Q: The target is a bacterial addiction module toxin of the HicA family: MKSVSGKEFAKILERHGWTLLRVQGSHHIYGKTGSDVRLSVPIHGNQALKKGLLRHLMKMAGISKSGR

The starting binder is a nanobody: ELQLVESGGGLVQAGGSLTVSCAASGFTFSDYAMGWSRQAPGKERELVAGIRSNGRTNYADTVKGRFTISRDNAKNTLYLQMNSLKPEDTAMYYCARLLYFDDDDDYYILYWGQGTQVTVSG

Predicted structure:
Amino acid sequence: MKSVSGKEFAKILERHGWTLLRVQGSHHIYGKTGSDVRLSVPIHGNQALKKGLLRHLMKMAGISKSGR
Amino acid sequence: ELQLVESGGGLVQAGGSLTVSCAASGFTFSDYAMGWSRQAPGKERELVAGIRSNGRTNYADTVKGRFTISRDNAKNTLYLQMNSLKPEDTAMYYCARLLYFDDDDDYYILYWGQGTQVTVSG
């Protein structure tokens, strides 16, 4: 299984309807129409997101956990 | 650009069979777990079948023994063979690119297509 970088995850968010609102340092801040949730995605070249942060961001974005 | 395009849906009688297909492009298909999810009106999305890059398959209990997922990495195509169809299998079926973690049996649906409608009458 391939890891997911902040750059790749940002593209995934855009496909899930999230829009880049602003950039704060290395963090790209995403929002979605109709939601007050904000997602802070660290972008460091092609560096993979830590697994815990990726899981947290997916949960906040509503990216579904699906069993087996 | 990533694309997942489902086809092959339609109307089928209970007890019948149907195969749906998914043409994938814009990524290295063979590197990723892929799957089929479905959603009926008023129901939550359900992952019914998954297949990893190494060919290992998983099925929801609701379809186990009736559905078979397969992939053709040379053609960048994902398949779902559905047999012994029941009215409760009626749903929009979505091809999905999946993520999983080595310490977790769960899948996450990262991308999905437009879906193909399967309607089972009887």
């Amino acid at each position: 299984m391939k890891s997911v970088s902040g750059k790749e995850f940002a593209k995934i968010l855009e496909r899930h309807g999230w829009t880049l609102l602003r950039v704060q340092g290395s963090h790209h801040i995403y929002g979605k129409t109709g939601s007050d949730v904000r997602l802070s995605v660290p972008i460091h070249g092609n560096q993979a997101l830590k697994k815990g942060l990726l899981r947290h961001l997916m949960k906040m974005a509503g990216i579904s956990k699906s069993g087996r | 650009e990533l694309q997942l395009v489902e086809s092959g849906g339609g109307l089928v009688q209970a007890g019948g069979s149907l195969t749906v297909s998914c043409a994938a492009s814009g990524f290295t298909f063979s590197d990723y777990a892929m799957g089929w999810s479905r959603q009926a009106p008023g129901k939550e999305r359900e992952l019914v079948a998954g297949i990893r890059s190494n060919g290992r398959t998983n099925y929801a209990d609701t379809v186990k023994g009736r559905f078979t997922i397969s992939r053709d990495n040379a053609k960048n195509t994902l398949y779902l063979q559905m047999n012994s169809l029941k009215p409760e299998d009626t749903a929009m079926y979505y091809c999905a690119r999946l993520l999983y973690f080595d310490d977790d049996d769960d899948y996450y649906i990262l991308y999905w297509g437009q879906g193909t409608q399967v309607t089972v009458s009887g």

How does it sit?

A: All structures and binding outcomes here are computed predictions, not measurements. Numbering is sequential along each chain, with no antibody scheme.

The binder's CDR3 loop makes most of the contacts. Its L99, F101, Y108 and Y111 rest against the target, R97 pairs with target E8, and several aspartates meet target K51, R55 and K65. CDR1 touches target K2, while the framework reaches target R15, H16 and S66.

Q: The first step changes CDR3, with Y to T at position 108 and I to L at position 109. Is this variant worse at binding than the starting design?

A: Yes, it is predicted to be worse. Binder Y108 lies against target M58, S64 and K65, while I109 only grazes the target. The variant has no reliable placement, and either mutation could be responsible. The start remains the incumbent, the best design so far.

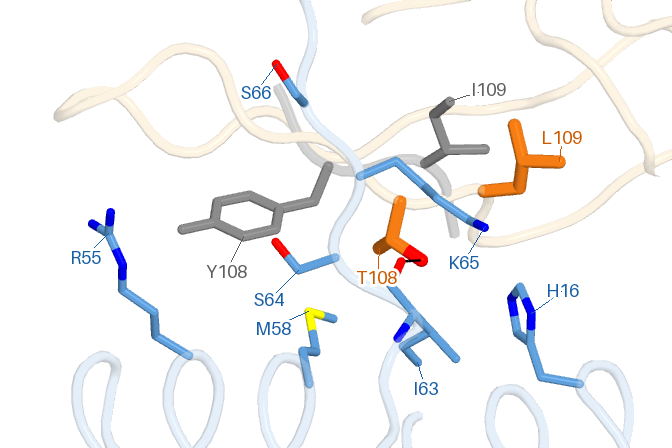
Y to T at position 108 and I to L at position 109, with old side chains gray, new ones orange and target residues, including H16, M58 and K65, blue. Each close-up shows one of several predicted models, with close polar atoms joined by dashes; only those that persist from model to model count as bonds in the text.

Q: If we swap in only Y to I at position 108, does the binder hold on any differently?

A: Yes, it is predicted to lose hold, and its position becomes uncertain. Isoleucine is hydrophobic but may lack the reach and flat face that tyrosine offers target M58 and K65.

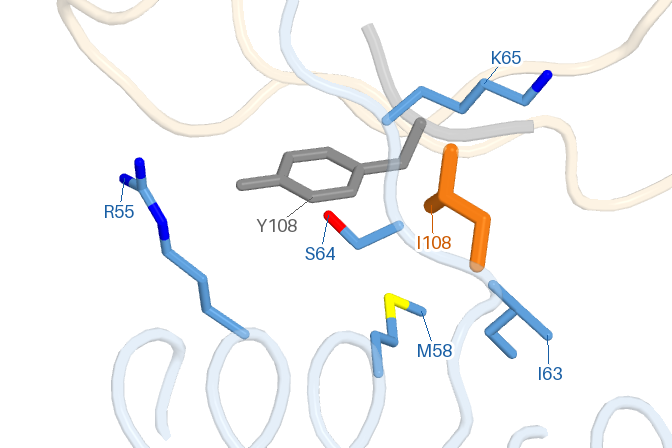
Y to I at position 108, beside target M58, S64 and K65.

Q: Does L to F at position 99 make this a weaker binder?

A: It is predicted to be stronger, in fact, and becomes the incumbent. In CDR3, leucine touches target V4 and M58, whereas phenylalanine meets M1, V4 and L54, probably filling that hydrophobic patch better. Binder D102 also gains a salt bridge to target K51.

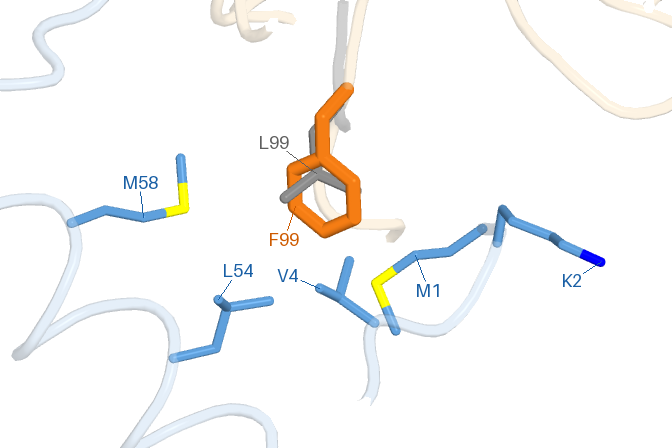
L to F at position 99, beside target M1, V4, L54 and M58.

Q: Tell me whether Y to P at position 107 leaves binding better or worse than the incumbent's.

A: Worse, by prediction. This CDR3 tyrosine makes backbone hydrogen bonds with target S66 and G67 and leans on R68. Proline, which has no backbone NH, bonds only with S66. Binder F99 and F101 also lose target M1, so the cost may extend along the loop.

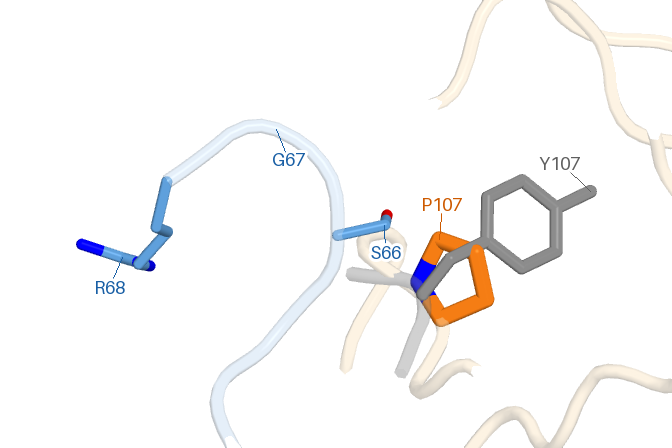
Y to P at position 107, beside target S66, G67 and R68.

Q: With F to L at position 101, would the binder lose grip?

A: Yes, its predicted grip loosens greatly, and no dependable pose emerges. The phenylalanine spans target M1, K51, L54, R55 and M58, a surface that the smaller leucine may be unable to cover in this incumbent.

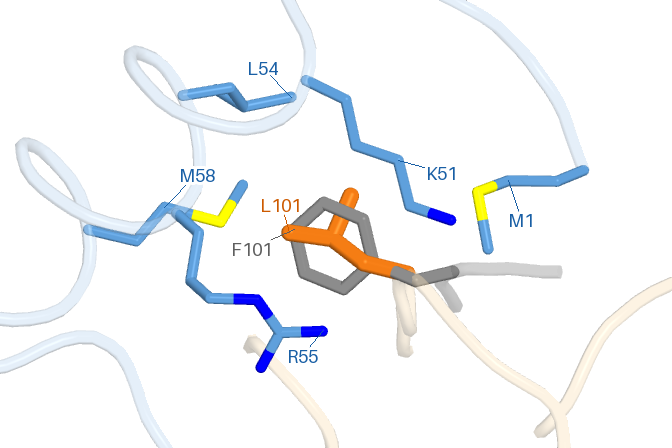
F to L at position 101, beside target K51, L54, R55 and M58.

Q: Claim: F to L at position 99 with Y to E at position 107 beats the incumbent. Agree or disagree?

A: Disagree; predicted binding is worse. Leucine trades target V4 and L54 for M58, and glutamate loses tyrosine's backbone bonds to target S66 and G67. Binder D102's bridge to target K51 also goes. Undoing the earlier gain probably contributes, but glutamate's share is unknown.

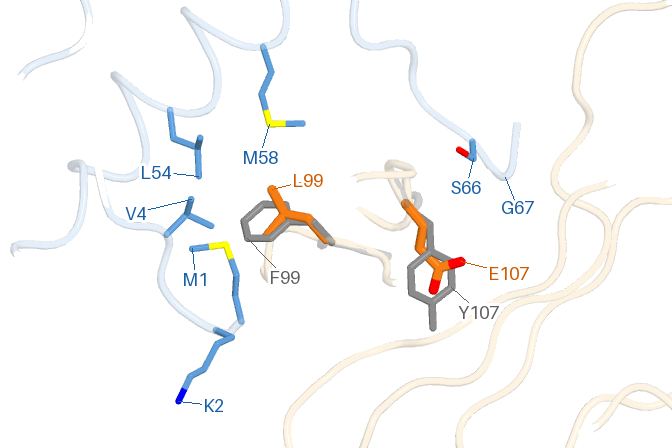
F to L at position 99 and Y to E at position 107, with target V4, L54, S66 and G67.

Q: Is the variant with F to D at position 101 worse at binding than the incumbent?

A: Yes, it is computed to be worse. Aspartate forms a salt bridge with target R55 but gives up the ring's packing, and binder F99 loses target M1 and V4. The charge pair seems a poor substitute for nonpolar contact.

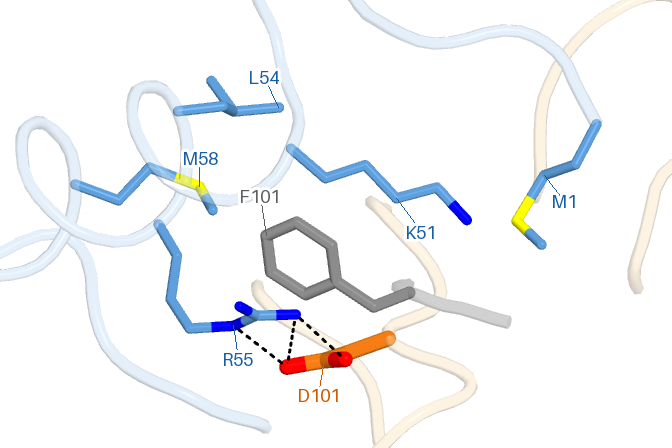
F to D at position 101, beside target L54, R55 and M58.

Q: If we swap in D to W at position 102, does the hold change?

A: Yes, the modelled hold is far weaker. Tryptophan keeps this CDR3 position against target M1 but loses the salt bridge to K51. Charge appears more useful here than bulk.

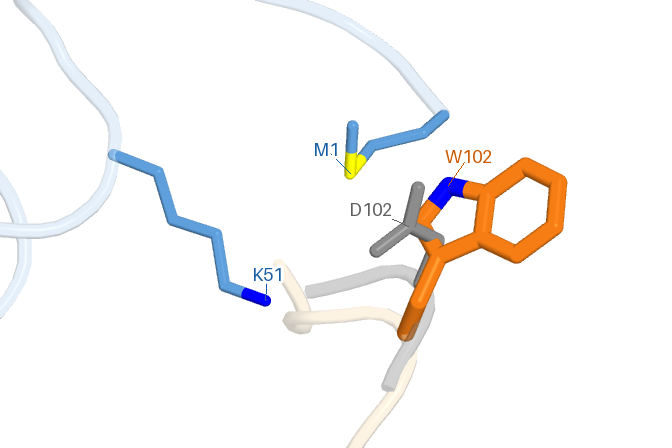
D to W at position 102, beside target M1 and K51.

Q: Might D to Q at position 103 make this a weaker binder?

A: Yes, it is expected to be weaker. The CDR3 aspartate pairs with target K51 and R55, while glutamine finds no lasting contact, presumably because it is neutral. Binder F101 also slips off target M58.

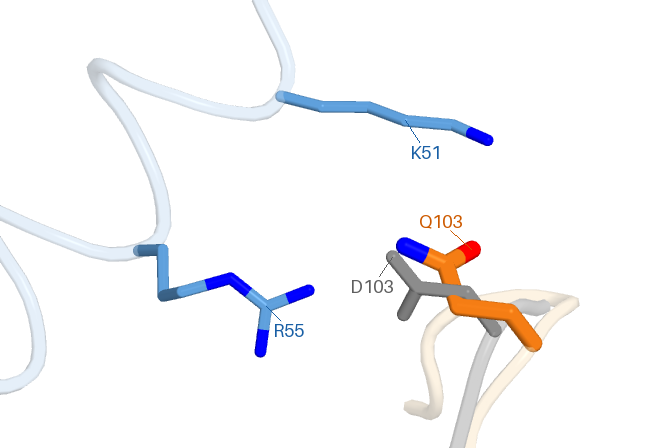
D to Q at position 103, beside target K51 and R55.

Q: Tell me whether Y to S at position 32 with Y to P at position 107 leaves binding better or worse.

A: Better, by prediction, so both mutations join the incumbent. Serine in CDR1 gives up tyrosine's contact with target K2, and proline loses the backbone bonds, merely brushing target K65 and S66. The binder shifts: L2 reaches target K11, F99 reaches target K2, and D31 exchanges its salt bridge with target K2 for a backbone bond with M1. Binder F101 leaves target M1.

Proline alone is unfavorable, so the gain may come from serine or from the combination.

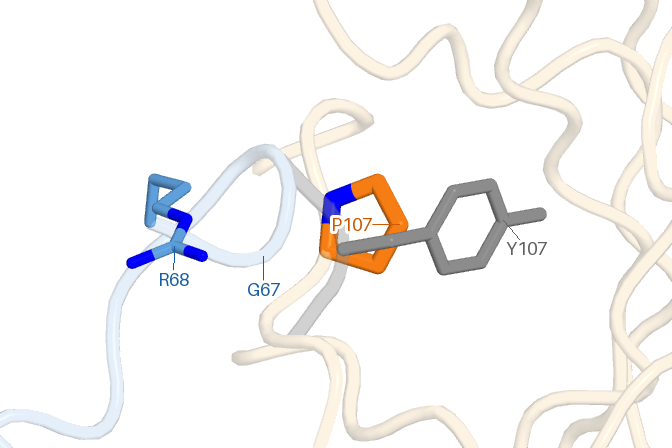
Y to P at position 107, beside target G67 and R68.

Q: Would Y to L at position 108 loosen the grip?

A: Yes, the predicted grip loosens sharply, leaving no trustworthy placement. Like isoleucine, leucine seems unable to replace tyrosine against target M58, S64 and K65. The ring, the hydroxyl or both may matter.

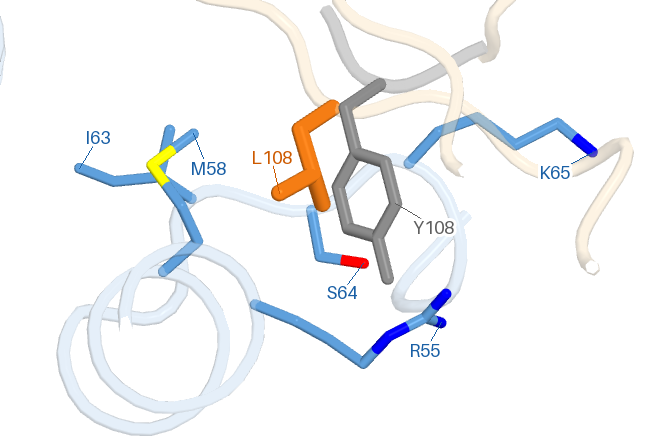
Y to L at position 108, beside target M58, S64 and K65.

Q: Claim: Y to R at position 111 improves on the incumbent. Agree or disagree?

A: Disagree; computed binding is far worse, with no settled pose. This CDR3 tyrosine rests on target I12 and R15. Arginine removes the aromatic surface and may be repelled by R15's positive charge.

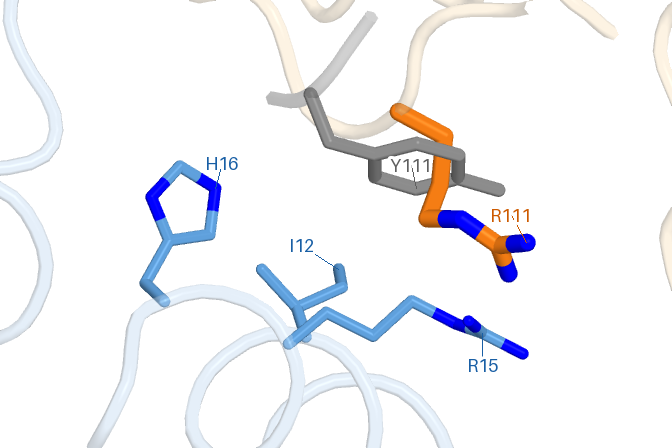
Y to R at position 111, beside target I12, R15 and H16.

Q: Is binding worse with I to V at position 109?

A: No, the predictions are comparable, and the incumbent stays. Both side chains touch target S66, suggesting that isoleucine's extra carbon adds little. Valine shows a backbone bond to target S64, without evident benefit.

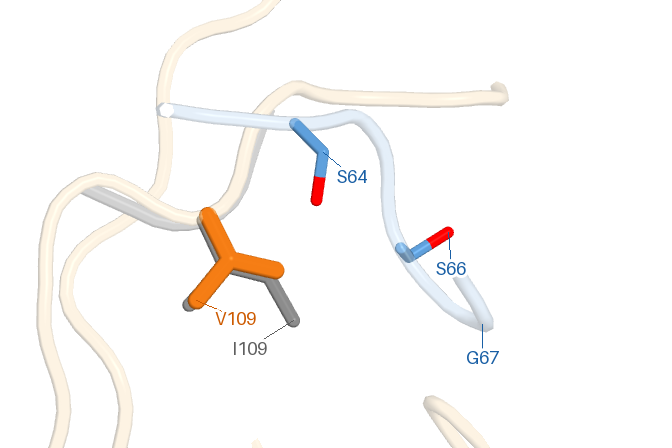
I to V at position 109, beside target S64, S66 and G67.

Q: If we swap F to L at position 101 into the present incumbent, does it hold on differently?

A: Yes, it is predicted to hold on better, and the mutation is kept. Leucine retains target K51 and R55 but lets go of L54. Binder D102 gains salt bridges to target R55 and K65, and binder G26 gains a backbone bond to target K11.

The same mutation is very costly before positions 32 and 107 change. In the shifted pose the ring already covers less, so a smaller side chain may let its neighbors settle.

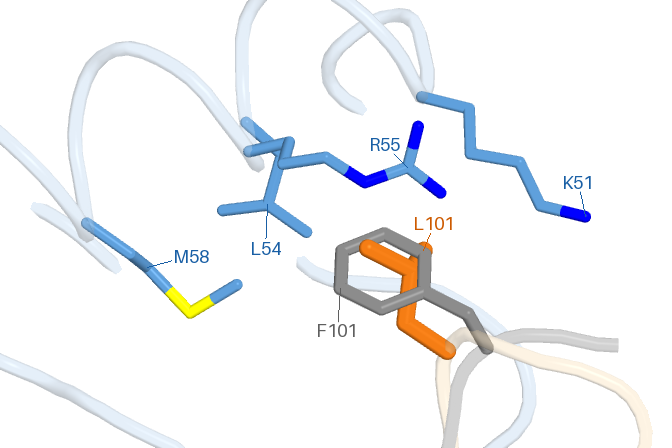
F to L at position 101, beside target K51, L54 and R55.

Q: Can you tell me if A to W at position 33 weakens the binder?

A: Yes, it is predicted to be much weaker. This CDR1 alanine skims target M1, and tryptophan finds no stable contact. Binder G26 and D31 lose their backbone bonds to target K11 and M1, suggesting that the bulk displaces the loop.

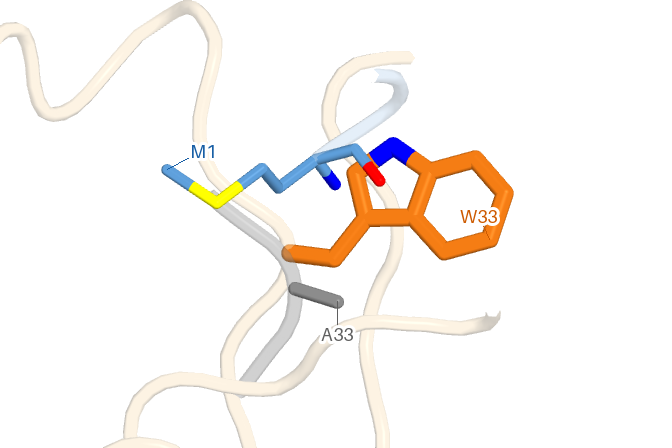
A to W at position 33, beside target M1.

Q: Does R to S at position 97 with D to G at position 102 leave binding better or worse?

A: Far worse in the prediction, with no convincing pose. These CDR3 mutations remove the charges that pair R97 with target E8 and D102 with target R55 and K65. Either loss could matter, and this step cannot separate them.

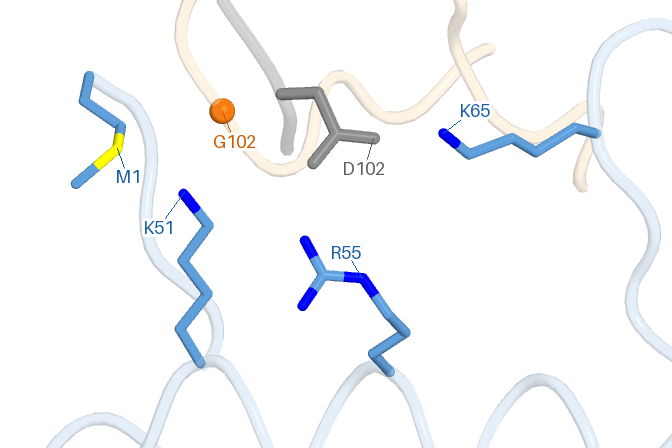
D to G at position 102, beside target K51, R55 and K65.

Q: With D to Y at position 102, would the binder lose grip?

A: Yes, its modelled grip loosens greatly. The bridges to target R55 and K65 vanish, tyrosine makes no persistent contact, and CDR1 loses its backbone bonds to target K11 and M1. As with tryptophan, the missing charge is a likely cause.

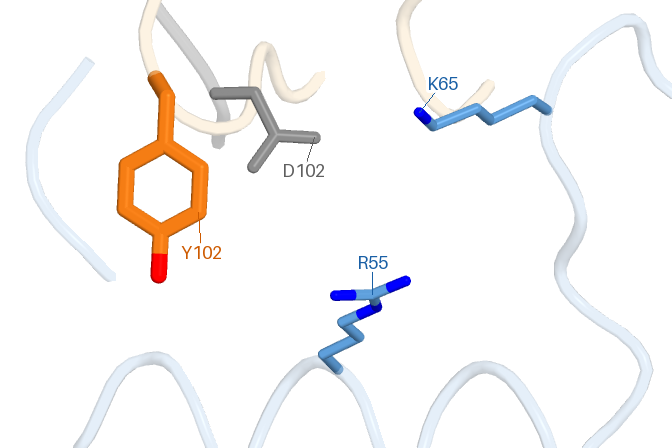
D to Y at position 102, beside target R55 and K65.

Q: Which design is best overall?

A: The one with Y to S at position 32, L to F at position 99, F to L at position 101 and Y to P at position 107. It is predicted to bind far better than the start, with a confidently modelled interface. Its sequence is: ELQLVESGGGLVQAGGSLTVSCAASGFTFSDSAMGWSRQAPGKERELVAGIRSNGRTNYADTVKGRFTISRDNAKNTLYLQMNSLKPEDTAMYYCARLFYLDDDDDPYILYWGQGTQVTVSG

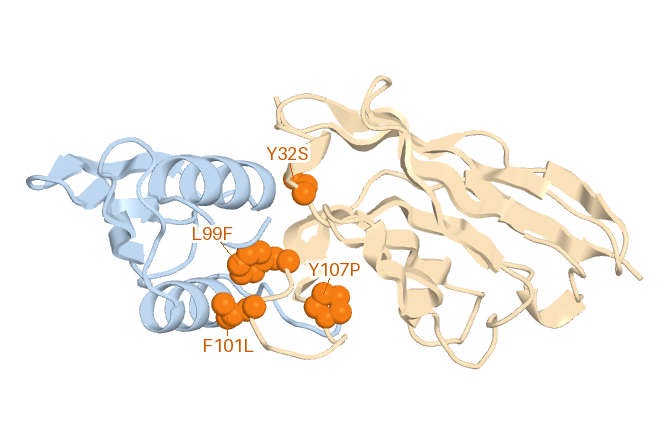
The final complex, with the target pale blue, the binder pale orange and side chains that differ from the start as orange spheres.

Q: What does this target want from a binder?

A: The predictions favor a CDR3 that combines hydrophobic packing with negative charge. That means phenylalanine at 99 against target M1, V4 and L54, tyrosine at 108 against target M58 and K65, and tyrosine at 111 against target I12 and R15. Aspartate at 102 suits target R55 and K65, and aspartate at 103 is favored at least in the earlier pose. Binder R97 pairs with target E8, though its importance is never isolated.

Leucine at 101 is favored only once serine at 32 and proline at 107 are present, so a mutation can be worth revisiting after the pose moves. The predictions argue against aliphatic replacements at 108, arginine at 111, aspartate at 101, aromatics at 102 and tryptophan's bulk at 33.